The target is a helix-turn-helix DNA binding domain protein: MNDQDKQILALAGEQFKYSAAREAKARELFGLSGVRFWQEVNRILDTPAAHAHDPHTVTRLKRQRVQRHRPRVTSRML

The starting antibody Fv, numbered sequentially along each chain: VH: EVQLVESGAEVKKPGSSVKVSCKASGDSFSDTVYSWVRQAPGQGLEWMGGIIPVDDDANYAQKFQGRVTITADESTSTAYMELSSLRSEDTAVYYCARPDVGDGDFFYYGHELDVWGQGTTVTVSS VL: QSALTQPASVSGSLGQSVTISCTGSSSFSIEYKPVSWYQQHPGKAPNLMIYDEARLSGVSNRFSGSKSGNTASLTISGLQAEDEADYYCSSYKSTDVMVFGGGTKLTVL

This is the structural model for those sequences.
Amino acid sequence: MNDQDKQILALAGEQFKYSAAREAKARELFGLSGVRFWQEVNRILDTPAAHAHDPHTVTRLKRQRVQRHRPRVTSRML
Amino acid sequence: EVQLVESGAEVKKPGSSVKVSCKASGDSFSDTVYSWVRQAPGQGLEWMGGIIPVDDDANYAQKFQGRVTITADESTSTAYMELSSLRSEDTAVYYCARPDVGDGDFFYYGHELDVWGQGTTVTVSS
Amino acid sequence: QSALTQPASVSGSLGQSVTISCTGSSSFSIEYKPVSWYQQHPGKAPNLMIYDEARLSGVSNRFSGSKSGNTASLTISGLQAEDEADYYCSSYKSTDVMVFGGGTKLTVL
Repeated sequence: MNDQDKQILALAGEQFKYSAAREAKARELFGLSGVRFWQEVNRILDTPAAHAHDPHTVTRLKRQRVQRHRPRVTSRML
Repeated sequence: EVQLVESGAEVKKPGSSVKVSCKASGDSFSDTVYSWVRQAPGQGLEWMGGIIPVDDDANYAQKFQGRVTITADESTSTAYMELSSLRSEDTAVYYCARPDVGDGDFFYYGHELDVWGQGTTVTVSS
Repeated sequence: QSALTQPASVSGSLGQSVTISCTGSSSFSIEYKPVSWYQQHPGKAPNLMIYDEARLSGVSNRFSGSKSGNTASLTISGLQAEDEADYYCSSYKSTDVMVFGGGTKLTVL
């Protein structure tokens, strides 16, 4: 993991009241859009080096990722 | 409820180009990834490339590098895929697809394709 | 050939269970990556069923995903006639590059 990867992971693990605030900070710190920020977070989470670096944050974020439900298009049409 | 509507079927000659459109409705166009996936008759799914409209950032599968161009027009909420130097092997159904992201933090990759267009049949006659 | 290897076909009888495998290569490991599963009926667009072992909303609990090492598995229990379809796994090669497996045709006997 390079230093930027560590900072991206740390930002993903920080507590924010609003998701937009974290994404705004990602744009400020890394020049990443919200889409690119979460893509980078996912790339980092999917490496063994990230777990070795910060096992608590990685474990918590992976648990949160798995627990989210994604609605199908038809199930979102009331 | 995001919907993707693609342009109509195309019949093309070898050596020409085709440009397929994918119009999105129901949600924000720019804050996601639009992918193009093709399927030749009786064959599997093949990812061609994708674009992040907010970043104007397109990426392509190595097989199609140099022949495919993927663009987005935020003002019309429309993604485009253009494939040049067509061959008979390019006869396929071409799908656009994107994720359907939930509320709050955006944890999902842009490669989980929840929403699909109806497909555009492109026939390249030899 | 695809970087993700699936069996070309599997079959099972009504009410039985089947498992469809999806294996990465030595140069493309899925051990630490999410694997998605798509179902496609003839003449229709693919339908996302599972992301990283989680079922999408509205997907029957008869469908389950798992992963062990470099192999992901889709298990379909209590087979029904409508389960007869093509099934594709997917993952990513890089942040920007998506890959599908070669697909598996499920026949319900």

All structures and effects on binding described here are computed predictions, not measurements.

The first candidate changes heavy Y to L at position 109 in CDR-H3 and light Y to R at position 92 in CDR-L3, and it ranks better. Heavy Y109 lies against target Q39, N42 and R43, whereas leucine meets target V35. Light R92 turns a hydrogen bond with target D46 into a salt bridge and bonds to the backbone of target N42. The charge pairing plausibly helps, although the substitutions are not tested separately. Both enter the working design.

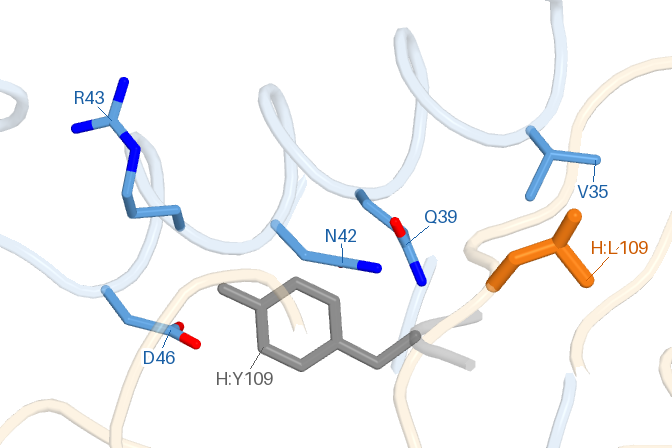
Heavy Y to L at position 109, with the old side chain gray, the new one orange and target V35, Q39, N42, R43 and D46 blue. In every panel, a dashed line is a polar contact in that particular model; the discussion ignores those that don't recur across predictions.

Light Y to N at position 32 in CDR-L1, together with light Y to K at framework position 51, weakens the modelled interaction. Light N32 touches target D46 instead of P48, light K51 loses the tyrosine's hold on target R65 and H69, and the binder shifts. Lysine may be unwelcome near that arginine, but either substitution could be responsible.

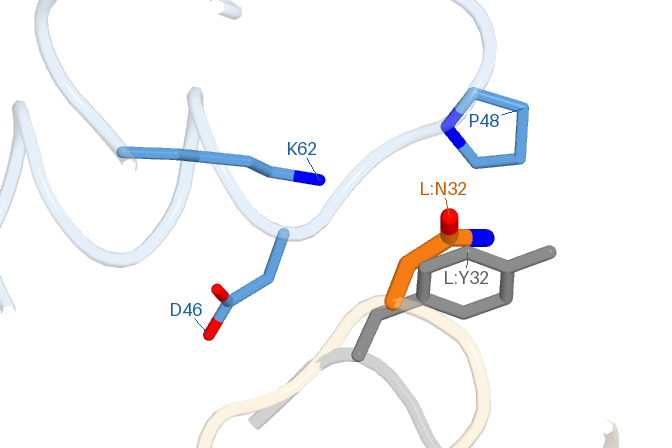
Light Y to N at position 32, with target D46, P48 and K62.

With light T to A at position 95 in CDR-L3, the modelled interaction gets stronger. Threonine touches target Q39 and hydrogen-bonds to E40 and R43, while alanine simply rests against Q39 and R43. A small side chain may fit this helix better, and the lost bonds may barely repay the cost of displacing water. The alanine is kept.

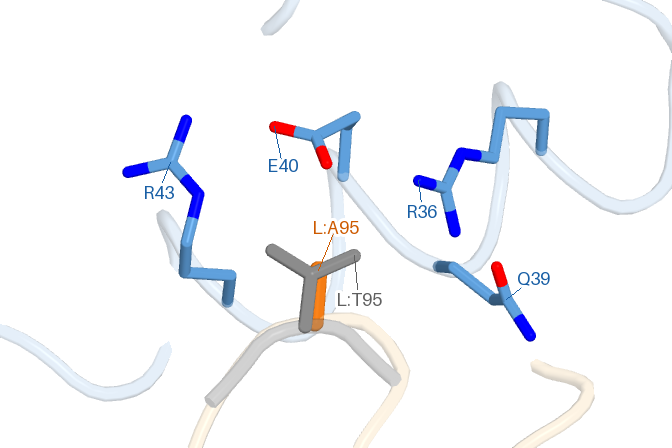
Light T to A at position 95, beside target R36, Q39, E40 and R43.

A candidate pairing heavy L to V at position 109 with light Y to N at position 32 ranks worse. Valine gives up the contact with target V35, and asparagine only grazes target D46 and P48, where tyrosine sits closely. Both shorter side chains seem to leave surface uncovered, though their shares of the loss are unknown.

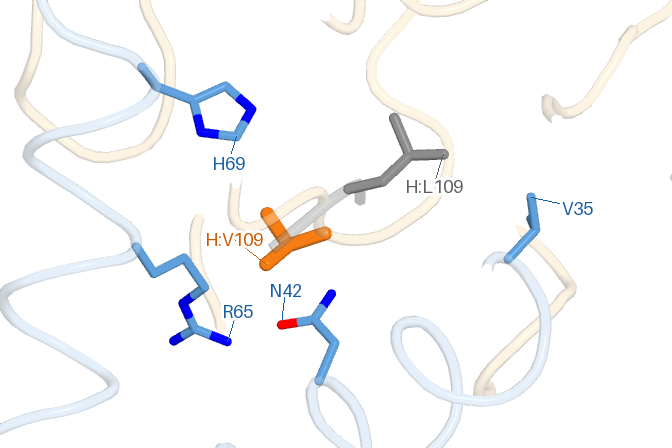
Heavy L to V at position 109, with target V35, N42, R65 and H69.

Changing heavy D to R at position 55 in CDR-H2 makes the modelled interaction weaker. The hydrogen bond to target S33 disappears, and the arginine lies against target V35, close to the positive charge of R36. Repulsion may explain why the binder moves and the light chain loses contacts with target D46 and Q39.

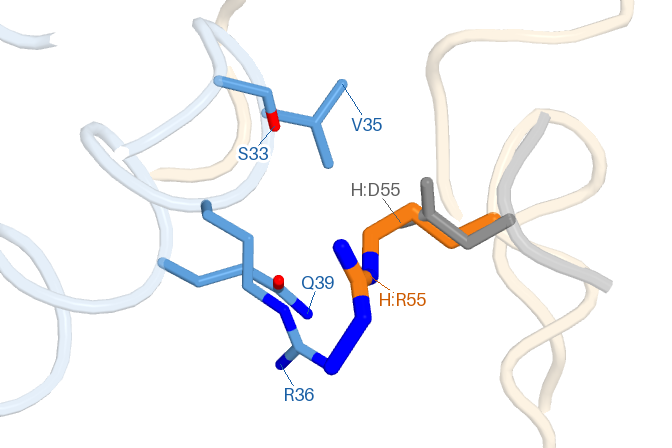
Heavy D to R at position 55, with the old binder laid onto the new pose near target S33, V35, R36 and Q39.

Heavy I to L at position 52, also in CDR-H2, ranks far worse. Isoleucine contacts target V35 and R36, but leucine keeps only V35. The binder repositions: heavy D55 trades target S33 for a salt bridge with R36, and light Y32 and K33 leave target D46. Since the two side chains are isomers, the fit here appears to depend on where they branch.

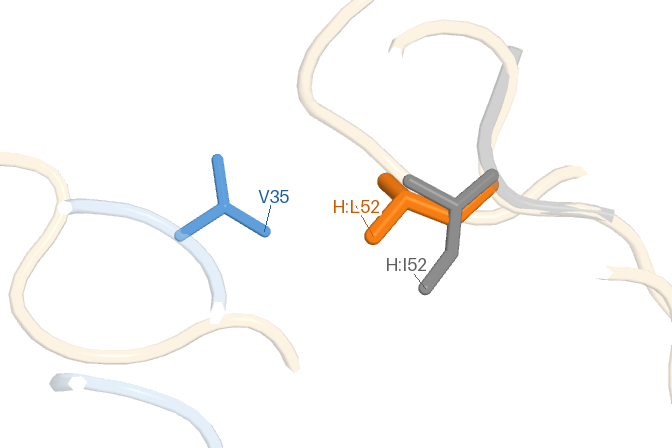
Heavy I to L at position 52, with the old binder overlaid on the new pose beside target V35.

Substituting heavy D to W at position 100 in CDR-H3 leaves the ranking about the same. Aspartate only brushes target R68, and tryptophan lies against target R72, while light Y32 loses target D46. The gain and loss may cancel, and the working design keeps aspartate.

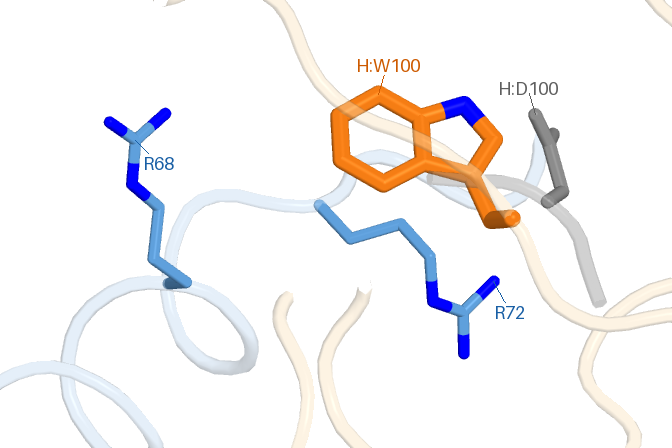
Heavy D to W at position 100, with target R68 and R72.

When heavy F to L at position 107 in CDR-H3 accompanies light A to T at position 95, the candidate ranks worse. Leucine retains target W38 and adds L61 and R65. Threonine regains its hydrogen bond to target E40 but lacks alanine's contact with R43. Undoing the earlier gain at light position 95 could account for the result, so the leucine's own effect remains open.

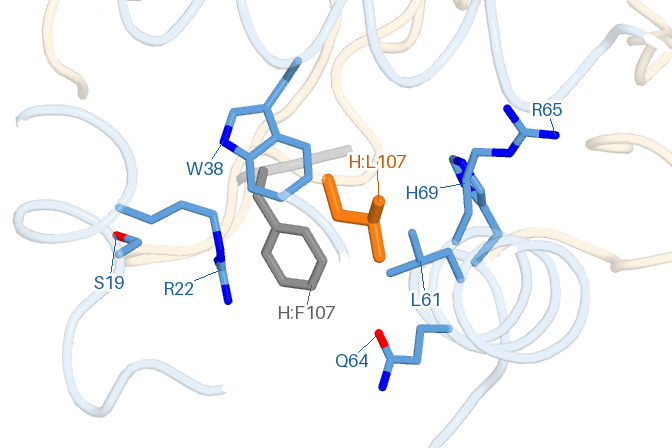
Heavy F to L at position 107, among target residues including W38, L61, Q64 and R65.

Heavy L to Y at position 109 and light R to Y at position 92 restore the starting residues, and the modelled interaction gets much weaker. Heavy Y109 meets target W38 instead of V35, and light Y92 offers target D46 a hydrogen bond in place of the salt bridge, without touching N42. This supports the leucine and arginine as a pair but still does not separate them.

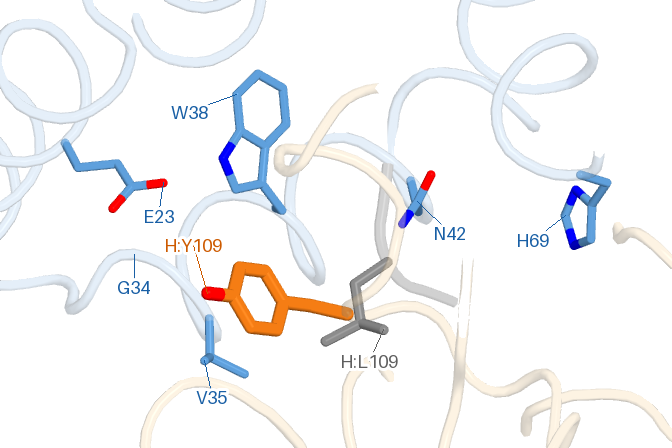
Heavy L to Y at position 109, with target residues including V35, W38 and N42.

The candidate carrying heavy F to G at position 106 in CDR-H3 ranks better. The ring's contact with target E23 goes, and glycine scarcely reaches target W38. The binder settles differently, however, with heavy D105 against W38 and the backbone of heavy F107 hydrogen-bonded to target N42. Less bulk or more backbone freedom probably lets these neighbours seat themselves. Glycine joins the working design.

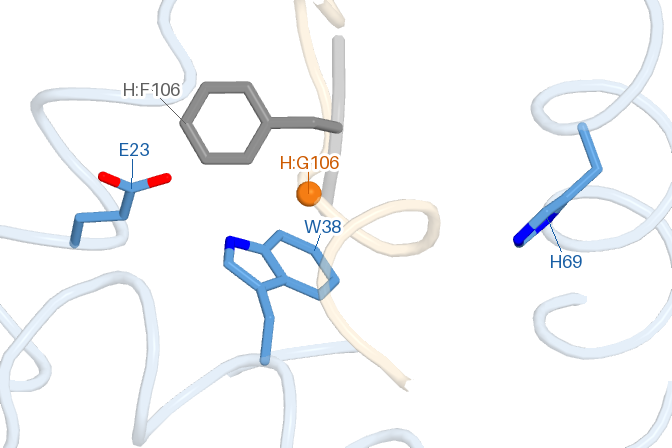
Heavy F to G at position 106, with target E23, W38 and H69.

After heavy E to R at position 112 in CDR-H3, the modelled interaction is essentially unchanged. Either side chain hydrogen-bonds to target H69, suggesting that the sign of the charge matters little here. Light Y51 loses its contacts with target R65 and V66, with no evident net cost. Glutamate stays.

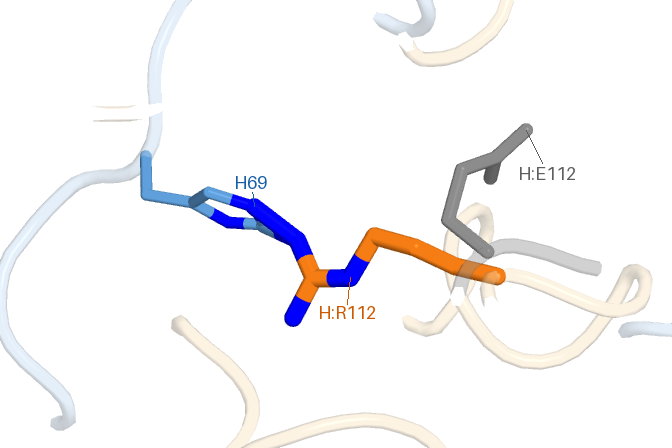
Heavy E to R at position 112, beside target H69.

Light A to V at position 54 in CDR-L2 ranks about level with the working design. Both residues rest against target R70, so the added bulk seems to find nothing new, and it is not adopted.

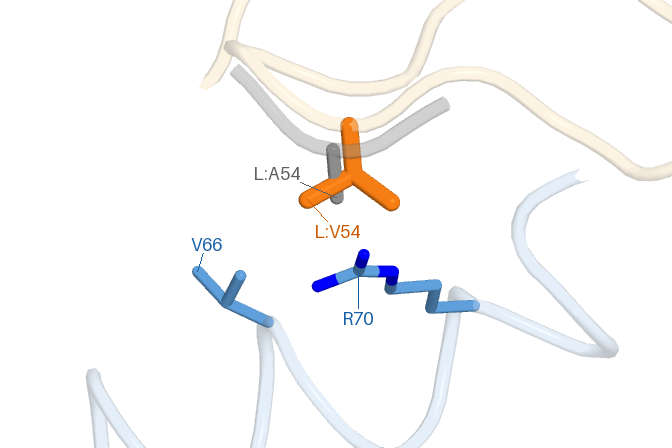
Light A to V at position 54, with target V66 and R70.

With light A to H at position 95, the modelled interaction weakens. Histidine keeps target R43 but loses Q39, and neighbouring light D96 no longer lies against target R36. The ring may be too large for a site where alanine also outranks threonine.

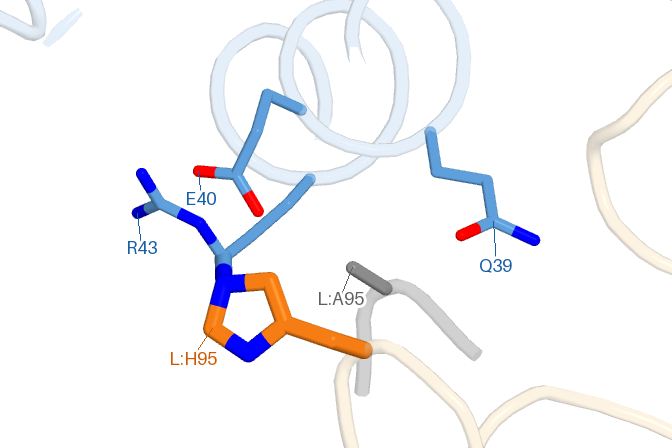
Light A to H at position 95, near target Q39, E40 and R43.

Light A to P at position 95 ranks far worse. Proline touches target Q39 and R43 just as alanine does, so its own contacts do not explain the drop. Nearby, light R92 loses target N42, and light D96 loses its close fit against target R36, which suggests that proline's constrained backbone distorts CDR-L3. Alanine remains.

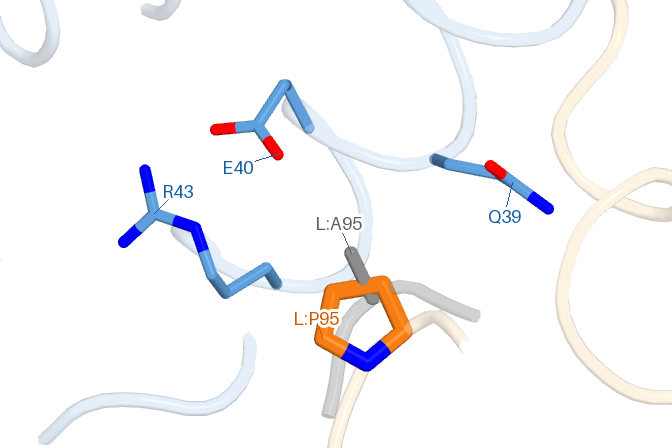
Light A to P at position 95, near target Q39, E40 and R43.

Changing light S to W at position 57 in CDR-L2 makes no clear difference to the ranking. Serine skims target R72, while tryptophan leans on target V73. This contact may be too peripheral to matter, and serine is retained.

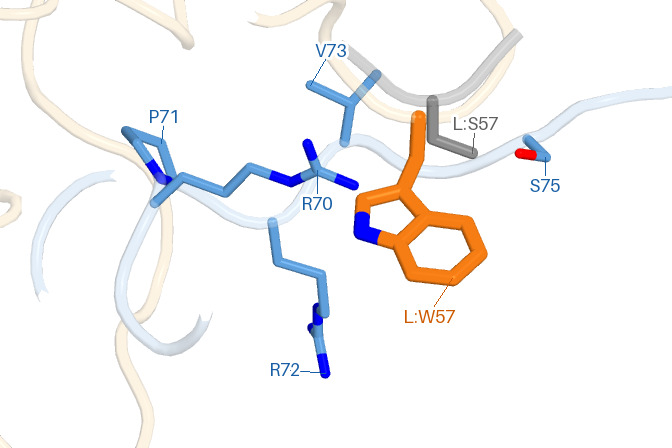
Light S to W at position 57, with target R70, P71, R72, V73 and S75.

The best design overall ranks far better than the start. It carries heavy F to G at position 106, heavy Y to L at position 109, light Y to R at position 92 and light T to A at position 95, and its interface is predicted with confidence.

Its sequence is: VH: EVQLVESGAEVKKPGSSVKVSCKASGDSFSDTVYSWVRQAPGQGLEWMGGIIPVDDDANYAQKFQGRVTITADESTSTAYMELSSLRSEDTAVYYCARPDVGDGDGFYLGHELDVWGQGTTVTVSS VL: QSALTQPASVSGSLGQSVTISCTGSSSFSIEYKPVSWYQQHPGKAPNLMIYDEARLSGVSNRFSGSKSGNTASLTISGLQAEDEADYYCSSRKSADVMVFGGGTKLTVL

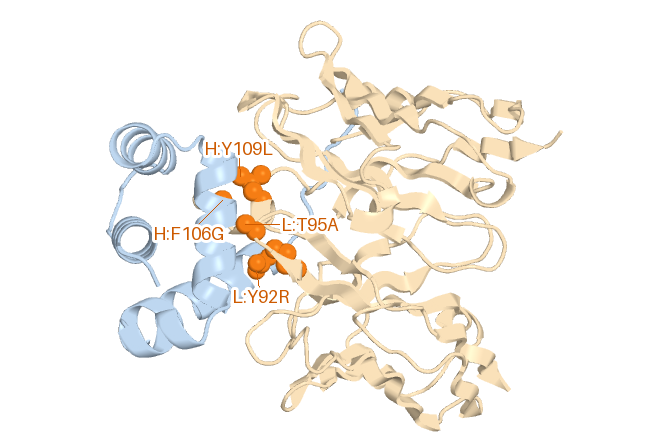
The whole final complex, with the target pale blue, the binder pale orange and side chains that differ from the start as orange spheres.

The predictions favor a binder that covers target V35 and W38 with well-fitted hydrophobic side chains and complements the charges nearby. In CDR-H2, that means heavy I52 against target V35 and R36, with heavy D55 bonding to target S33. Acidic heavy D57 and light D96 pair with target R36, though neither is varied. In CDR-H3, glycine is favored at heavy position 106, beside heavy F107, which spans target W38, L61, Q64, R65 and R68. Heavy L109 on target V35 and W38 is favored jointly with positively charged light R92 at target N42 and D46. Light position 95 does best with a small alanine facing target Q39 and R43. Light Y32 and Y51 look worth keeping, on the evidence of paired substitutions only.

The predictions disfavor leucine at heavy position 52, arginine at heavy position 55, and threonine, histidine or proline at light position 95. Larger side chains facing target R68 to V73 bring no clear gain, so shape and charge along the target helix from V35 to D46 appear to count for more than added bulk at the edge.